# A nanobody against a HigA antidote protein, side chain by side chain

A leucine on one of the target's helices lay beneath two neighbouring residues of the starting nanobody's CDR1 loop. Around it spread a largely helical site on a HigA family addiction module antidote protein from Nostocales. Every structure and binding outcome here was computed, and none was measured.

Target sequence: MIEITRTFTPDWVSPPGDTIADLLEERDWTQAQLADRLGYTEKHISLLINGKAPINEETALKLERVLGSTAAFWLSREAQYRAHLAQREEETGLSQVQ

Starting nanobody: QVQLVESGGGLVQAGGSLRLSCAASESLSSIFIVGWFRQAPGPEREFVATILIRDGSTYYRNSVKGRFTISRDNAKNTVYLQMNNMKPEDTAVYYCAALQSSSDDPYGYNVYWGQGTQVTVSS

Computed backbone of the complex, before any changes:
């Protein structure tokens, strides 16, 4: 079942990939099986789970089809995570010159 | 480059309503999600609402669900946040953000933020 932590924990700072990992454990799926169902490489799945690859619209639609919930949920979680990262970089004084 | 301009903020009494607008410099067709975030002095910028442009599906922070409505007008390249039954805890600077499809990275996206608009709810 969907974990309840996102409904009452305002310090939700983990990547959406933590939810992906939880669902894989619940279903006893490997990352290889998820990669095959999504049409991605296992390396890309690992990057998604670790928060090192972004979730775009295509990925969110695939996650909806394969893991459930909604594309709106996945993209909302992604946007929240990216807002958190942007704010954290600002607070620590770290900036990327690009 | 997408530019986002928020408007519609101001002072409102508790129980009142405001409508925020987020005007995009480009067609919304290249944007797949728009979100509203808010920041009171000191705390983190928090999620308020999102709308998926493709189908109009929405997602809300629990504390605003039933009071706030996000919507879009593709012809005007604008996303709205209708805020009803407002409370002092809704006081914040409200920002819109957009995630745009990237032609350079099939897995990535570009992120754009507006400048923010102040909303103040007096008791």
């Amino acid at each position: 079942m969907i974990e309840i932590t996102r409904t009452f924990t305002p310090d939700w700072v983990s990547p959406p990939g933590d939810t992906i990992a939880d669902l894989l454990e619940e279903r006893d799926w490997t990352q290889a099986q998820l990669a095959d169902r999504l049409g991605y490489t296992e390396k890309h799945i690992s990057l998604l789970i670790n928060g090192k690859a972004p979730i775009n619209e295509e990925t969110a639609l695939k996650l909806e089809r394969v893991l459930g919930s909604t594309a709106a949920f996945w993209l909302s979680r992604e946007a929240q995570y990216r807002a958190h990262l942007a704010q954290r970089e600002e607070e620590t004084g770290l900036s990327q010159v690009q | 480059q997408v530019q986002l301009v928020e408007s519609g903020g101001g002072l409102v009494q508790a129980g009142g309503s405001l409508r925020l607008s987020c005007a995009a410099s480009e067609s919304l067709s290249s944007i797949f999600i728009v979100g509203w975030f808010r920041q009171a002095p000191g705390p983190e910028r928090e999620f308020v609402a999102t709308i998926l442009i493709r189908d109009g599906s929405t997602y809300y922070r629990n504390s605003v669900k039933g009071r706030f409505t996000i919507s879009r007008d593709n012809a005007k390249n604008t996303v709205y946040l209708q805020m009803n039954n407002m409370k002092p805890e809704d006081t914040a600077v409200y920002y819109c953000a957009a995630l745009q499809s990237s032609s350079d990275d099939p897995y990535g996206y570009n992120v754009y933020w507006g400048q923010g608009t102040q909303v103040t709810v007096s008791s």

Numbering runs sequentially along each chain, without an antibody scheme. Each step mutated the baseline, meaning the best design up to that point, and was compared with it.

## CDR2 and the target's Glu57

When p.Arg54Ser was made in the first step, predicted binding was poorer. The nanobody's Arg54 had formed a salt bridge with the target's Glu57, which short, neutral serine cannot reproduce. That pairing may have helped steady the starting design, but the variant had no reliable pose to confirm it.

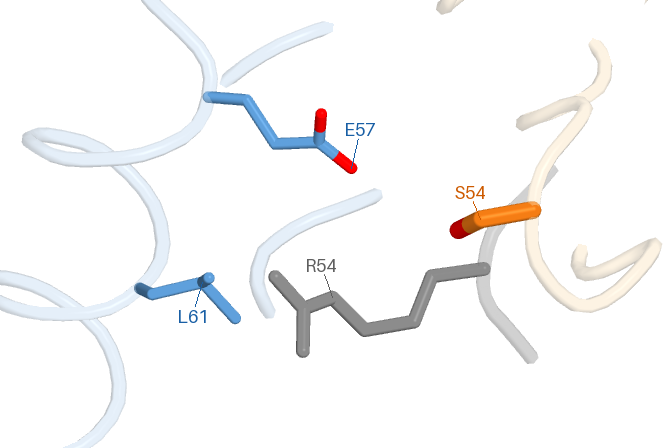
The p.Arg54Ser mutation near Glu57 and Leu61, with the old side chain gray, the new one orange and target residues blue, as in all close-ups. The close-ups each come from a single predicted structure, whose polar contacts are dashed; the text counts only contacts that most of the models share.

## CDR1 and the target's Leu75

According to the model, p.Ile33Leu together with p.Ser101Arg greatly diminished binding. The nanobody's Ile33 had rested against the target's Leu75, while Ser101 in CDR3 had no steady partner. The variant could not be placed with confidence, and this step alone could not separate the two mutations.

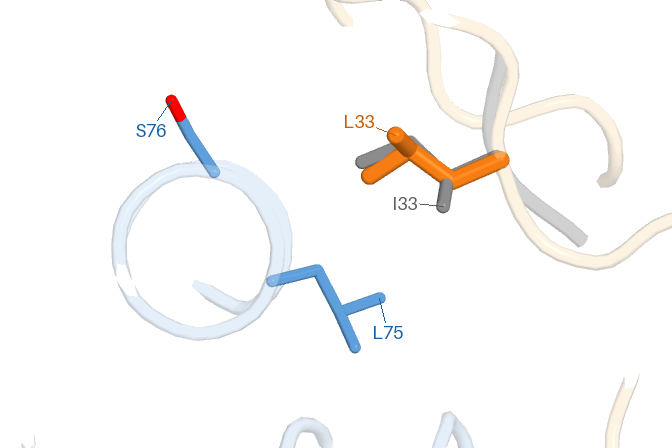
The p.Ile33Leu mutation near the target's Leu75 and Ser76, with the variant laid onto the earlier design's pose.

For p.Ile33Leu alone, the predicted outcome was a large gain of affinity, and this variant became the baseline. Leucine touched the target's Leu75 just as isoleucine had, so the contacts did not explain the gain. Moving the branch one carbon farther from the backbone may have given a better hydrophobic fit. The result also pointed to Arg101 as the liability in the previous step.

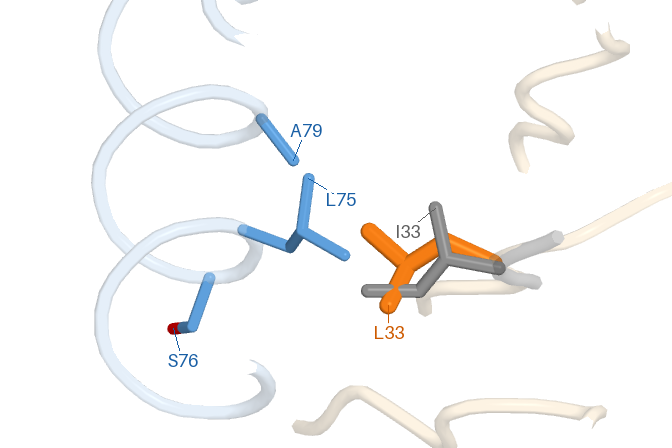
The p.Ile33Leu mutation beside the target's Leu75, Ser76 and Ala79.

## The aromatic residues of CDR3 and CDR1

In silico, the p.Tyr109Ser variant's affinity declined sharply, and no dependable pose emerged. The nanobody's Tyr109 had lain against the target's Pro54, Ile55, Asn56 and Glu78 while hydrogen bonding to Glu78 and Arg82. Serine keeps a hydroxyl but probably lacked the reach and surface to bridge that loop and helix.

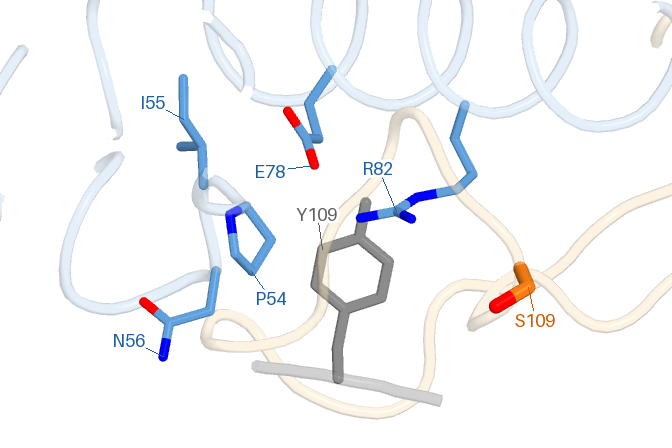
The p.Tyr109Ser mutation, laid onto the earlier pose, with the target's Pro54, Ile55, Asn56, Glu78 and Arg82.

For the variant carrying p.Phe32Lys and p.Tyr107Thr, the modelled interface bound far worse. The nanobody's Phe32 had covered the target's Glu57 and Leu75, and Tyr107 had leaned on its Tyr40 and His44. Lysine might in principle pair with Glu57, but no convincing complex formed. Losing either ring could have been responsible.

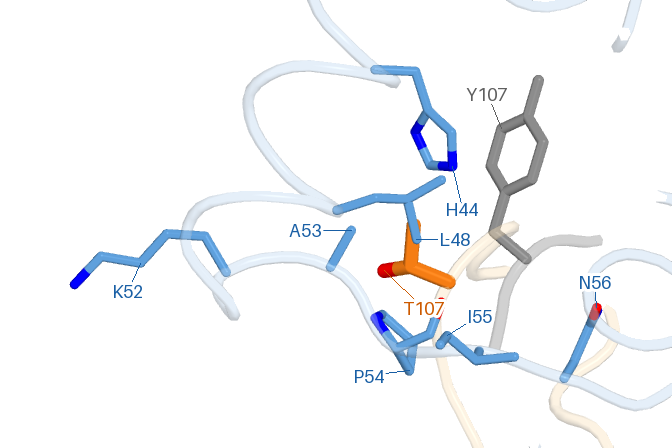
The p.Tyr107Thr mutation, laid onto the earlier pose, near the target's His44, Pro54 and Asn56.

With p.Leu33Phe and p.Tyr107Ser, binding was likely to be poorer. The larger Phe33 still met the target's Leu75 and also reached Ser76, whereas Ser107 gave up the target's Tyr40 and His44 and only grazed Pro54 and Asn56.

Contacts shifted elsewhere too. The nanobody's Tyr59 traded the target's Ser76 for Ala72, its Glu44 traded Gln87 for His84, its Phe37 left Ala83, and its Phe47 gained a backbone hydrogen bond to Gln80. This suggested a slightly reseated binder, though neither mutation could be singled out.

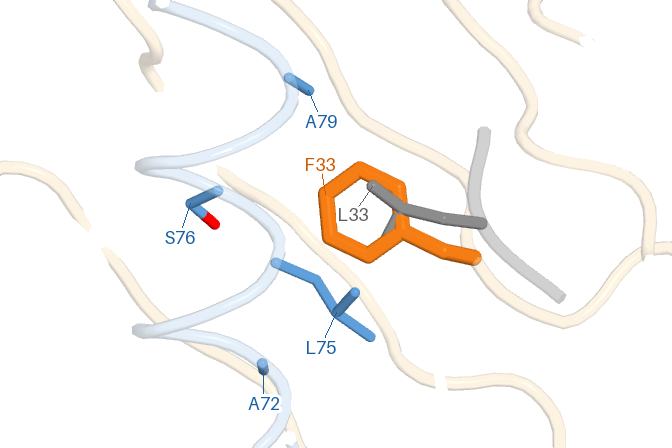
The p.Leu33Phe mutation among the target's Ala72, Leu75, Ser76 and Ala79.

## Where CDR2 and CDR3 meet the target

The model indicated that p.Thr50Ile with p.Tyr109Phe strongly weakened binding, leaving the pose uncertain. The nanobody's Thr50 had sat against the target's Ser76, and isoleucine made that spot bulkier and nonpolar. Phenylalanine kept the ring at 109 but lacked the hydroxyl suited to the target's Glu78 and Arg82. Either loss of polarity might have mattered.

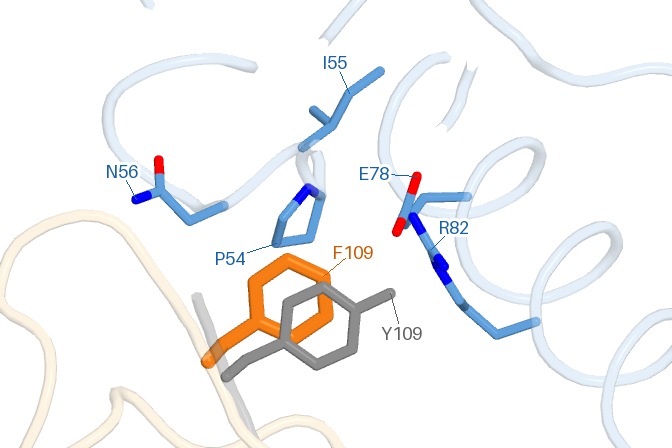
The p.Tyr109Phe mutation with the target's Pro54, Ile55, Asn56, Glu78 and Arg82.

Pairing p.Tyr59Lys with p.Pro106Ile gave a large predicted loss of affinity and no trustworthy placement. The nanobody's Tyr59 had packed against the target's Phe73 and Ser76, an uncharged patch that seems better suited to a ring than to lysine. Pro106 had made a backbone hydrogen bond to the target's Asn56, and its rigidity may have shaped CDR3 for that contact. The two effects were not separated.

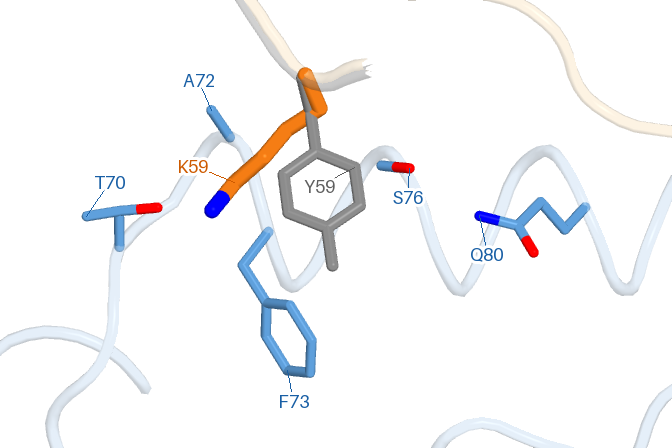
The p.Tyr59Lys mutation, laid onto the earlier pose, near the target's Ala72, Phe73 and Ser76.

With p.Leu52Phe and p.Tyr109Glu, computed affinity fell far below the baseline, and the binding arrangement was unresolved. The nanobody's Leu52 had only brushed the target's Glu57, Ala71, Ala72 and Leu75. Glutamate at 109 removed the ring and could have brought a negative charge close to the target's Glu78. That was a plausible cause, although crowding by Phe52 could not be excluded.

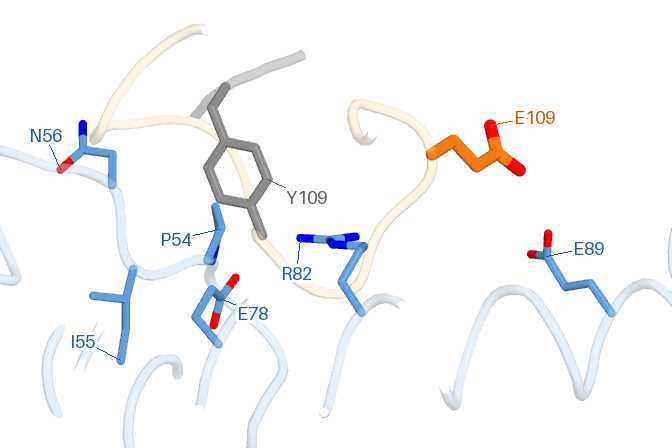
The p.Tyr109Glu mutation, laid onto the earlier pose, near the target's Pro54, Asn56, Glu78 and Arg82.

## The nonpolar contacts of CDR1 and CDR3

For the p.Leu33Lys and p.Tyr107Glu variant, the interface was predicted to bind much worse. Both mutations put a charge where an uncharged side chain had packed, Leu33 on the target's Leu75 and Tyr107 on its Tyr40 and His44. Burying a charge without a partner is usually costly, but with no credible pose that remained an inference.

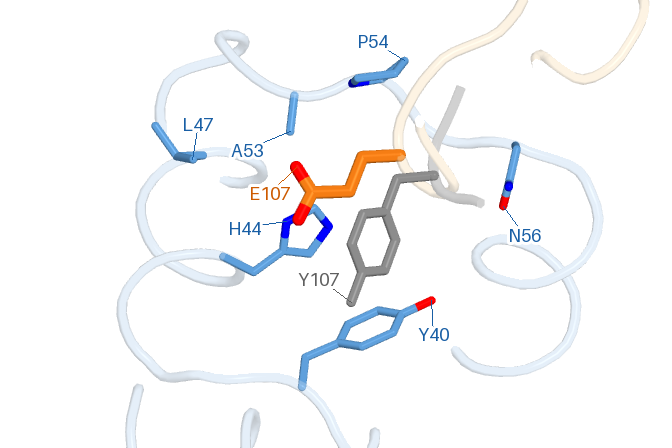
The p.Tyr107Glu mutation, laid onto the earlier pose, near the target's Tyr40, His44 and Pro54.

When p.Leu33Val and p.Tyr109Leu were made together, expected binding was far poorer, and the model found no settled complex. Valine is shorter than leucine and may have fallen short of the target's Leu75. Leucine at 109 could offer neither a flat ring nor hydrogen bonds to the target's Glu78 and Arg82. Staying hydrophobic was apparently not enough for this pair.

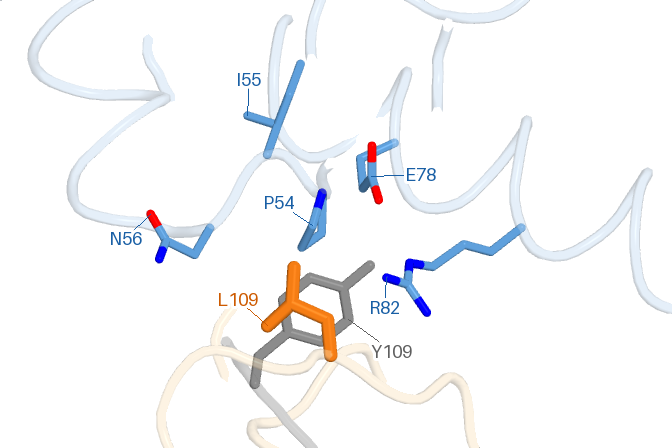
The p.Tyr109Leu mutation with the target's Pro54, Ile55, Asn56, Glu78 and Arg82.

From what the model said, p.Phe32Leu by itself severely diminished binding. The nanobody's Phe32 had spanned the target's Glu57 and Leu75, and the leucine variant lacked a reliable pose. Since both side chains are nonpolar, the size and flat shape of the phenyl ring probably mattered.

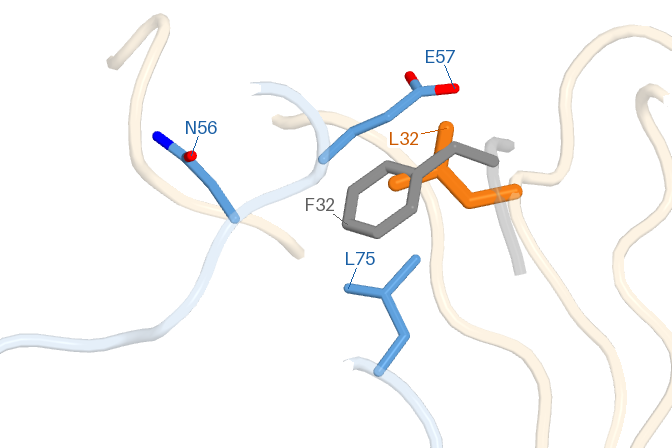
The p.Phe32Leu mutation beside the target's Asn56, Glu57 and Leu75.

## CDR2 and the edge of the interface

For p.Arg54Ser combined with p.Ser102Asp, the prediction was essentially no change in affinity, and the baseline was kept. The nanobody's Arg54 had paired with the target's Glu57 and touched Leu61, whereas Ser54 made a hydrogen bond to Glu57. Position 102 had no steady contact before or after. The salt bridge thus looked dispensable here, unlike in the first step, perhaps because Leu33 or Asp102 compensated.

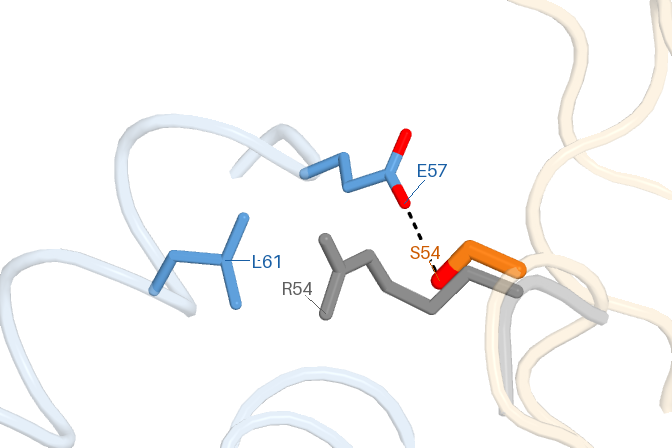
The p.Arg54Ser mutation near the target's Glu57 and Leu61.

In silico, p.Tyr59Pro with p.Val111Thr lowered affinity steeply and left the nanobody without a clear placement. Proline removed the ring that had met the target's Phe73 and Ser76, and it may also have distorted the nanobody's strand. Val111 had no regular target contact, making position 59 the likelier, though unproven, cause.

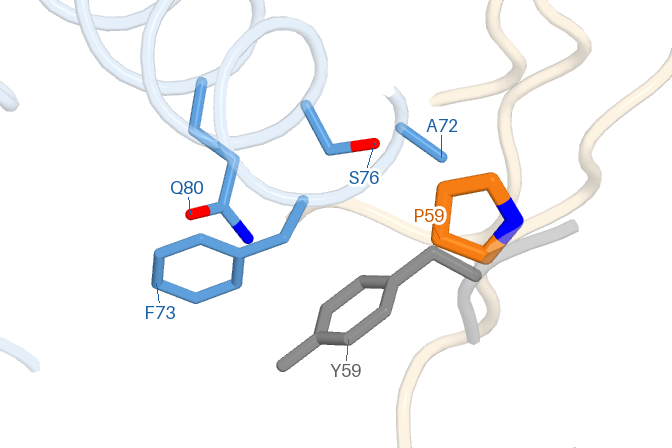
The p.Tyr59Pro mutation near the target's Ala72, Phe73, Ser76 and Gln80.

For the variant with p.Thr58Ser and p.Ser102Asp, the modelled interface bound better, and both mutations joined Leu33 in the baseline. Neither position held a steady target contact before or after, and the nanobody's Glu44 lost its contact with the target's Gln87. The contacts therefore did not explain the gain, and neither mutation was tested alone.

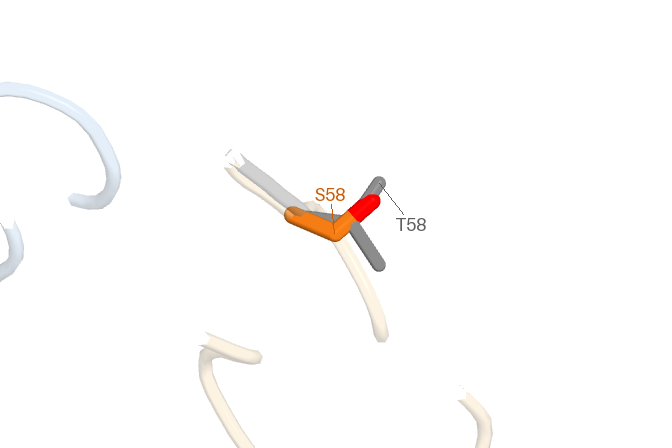
The p.Thr58Ser mutation, with no target residue close enough to be drawn.

## Around the target's Asn56

When p.Tyr107Trp was made, predicted binding was poorer. Tryptophan kept tyrosine's contacts with the target's Tyr40 and His44 and added a backbone hydrogen bond to Asn56. The contacts gave no reason for the decline, though the larger ring may have fitted less comfortably.

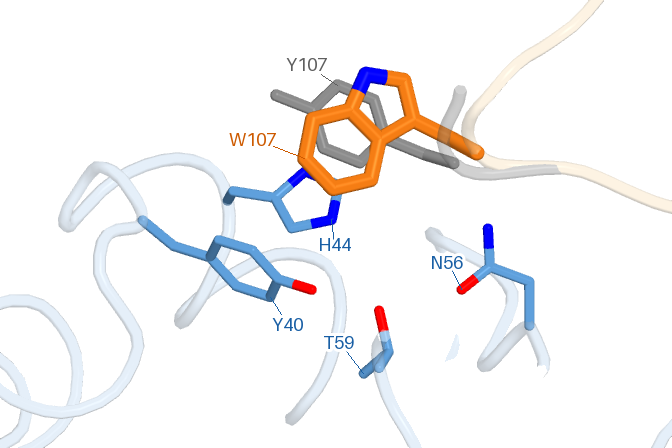
The p.Tyr107Trp mutation with the target's Tyr40, His44, Asn56 and Thr59.

The model suggested that p.Phe32Tyr with p.Ser101Asn greatly reduced binding. Tyr32 met the target's Asn56, Glu57 and Leu75 just as phenylalanine had, and Asn101 hydrogen bonded to Glu57, which serine had only skimmed. Nothing in these contacts accounted for the loss. An awkwardly buried hydroxyl at 32 or extra bulk at 101 was possible, but neither was isolated.

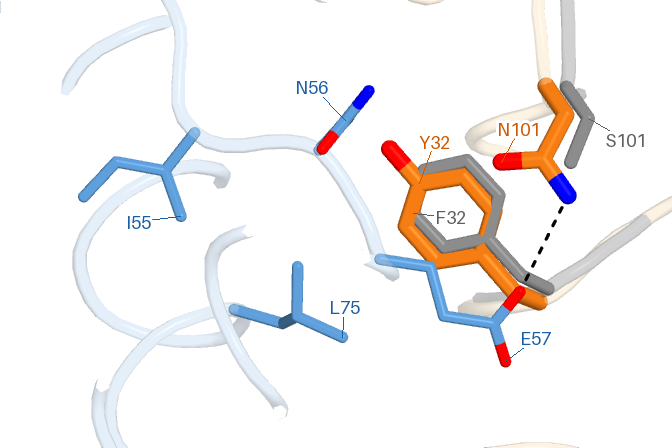
The p.Phe32Tyr and p.Ser101Asn mutations near the target's Ile55, Asn56, Glu57 and Leu75.

## What this target wants from a binder

The best design carried p.Ile33Leu, p.Thr58Ser and p.Ser102Asp. It had a confidently modelled interface and was predicted to bind far better than the starting nanobody.

Final nanobody: QVQLVESGGGLVQAGGSLRLSCAASESLSSIFLVGWFRQAPGPEREFVATILIRDGSSYYRNSVKGRFTISRDNAKNTVYLQMNNMKPEDTAVYYCAALQSDSDDPYGYNVYWGQGTQVTVSS

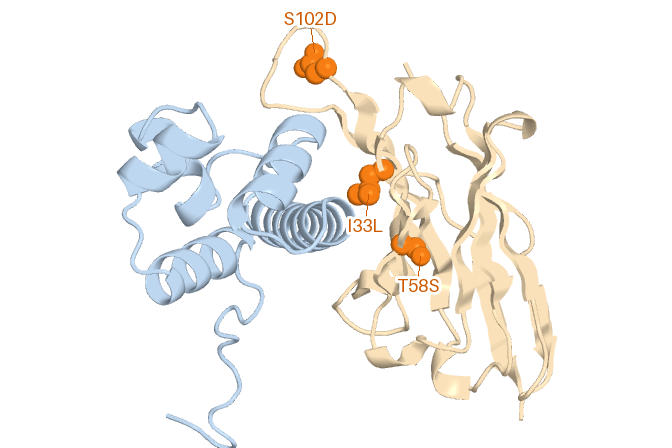
The whole final complex, with the target pale blue, the nanobody pale orange and the side chains that differ from the start as orange spheres.

The predictions favored closely fitted nonpolar side chains over the target's Leu75, with phenylalanine at nanobody position 32 and leucine at 33. In CDR3 they favored Tyr109, whose ring and hydroxyl could link the target's Pro54 to Asn56 loop with Glu78, and Tyr107 against the target's Tyr40 and His44.

In CDR2 they supported keeping Tyr59 by the target's Phe73 and Thr50 by its Ser76, although these, like Pro106 in CDR3, were only changed in pairs. Position 54 reached the target's Glu57 through arginine or, in one background, serine. Ser58 and Asp102 were favored together for reasons that stayed unclear. The framework's Phe37, Arg45, Phe47 and Trp113 met the target helix from Ala79 to Gln87 and were never varied.

The predictions argued against shrinking the rings at 32 and 109, enlarging the one at 107 and putting arginine at 101. More tentatively, they disfavored charges at the packing positions. An added hydrogen bond was no guarantee of better predicted binding, and the largest computed gain came from reshaping a hydrophobic side chain that already touched the target.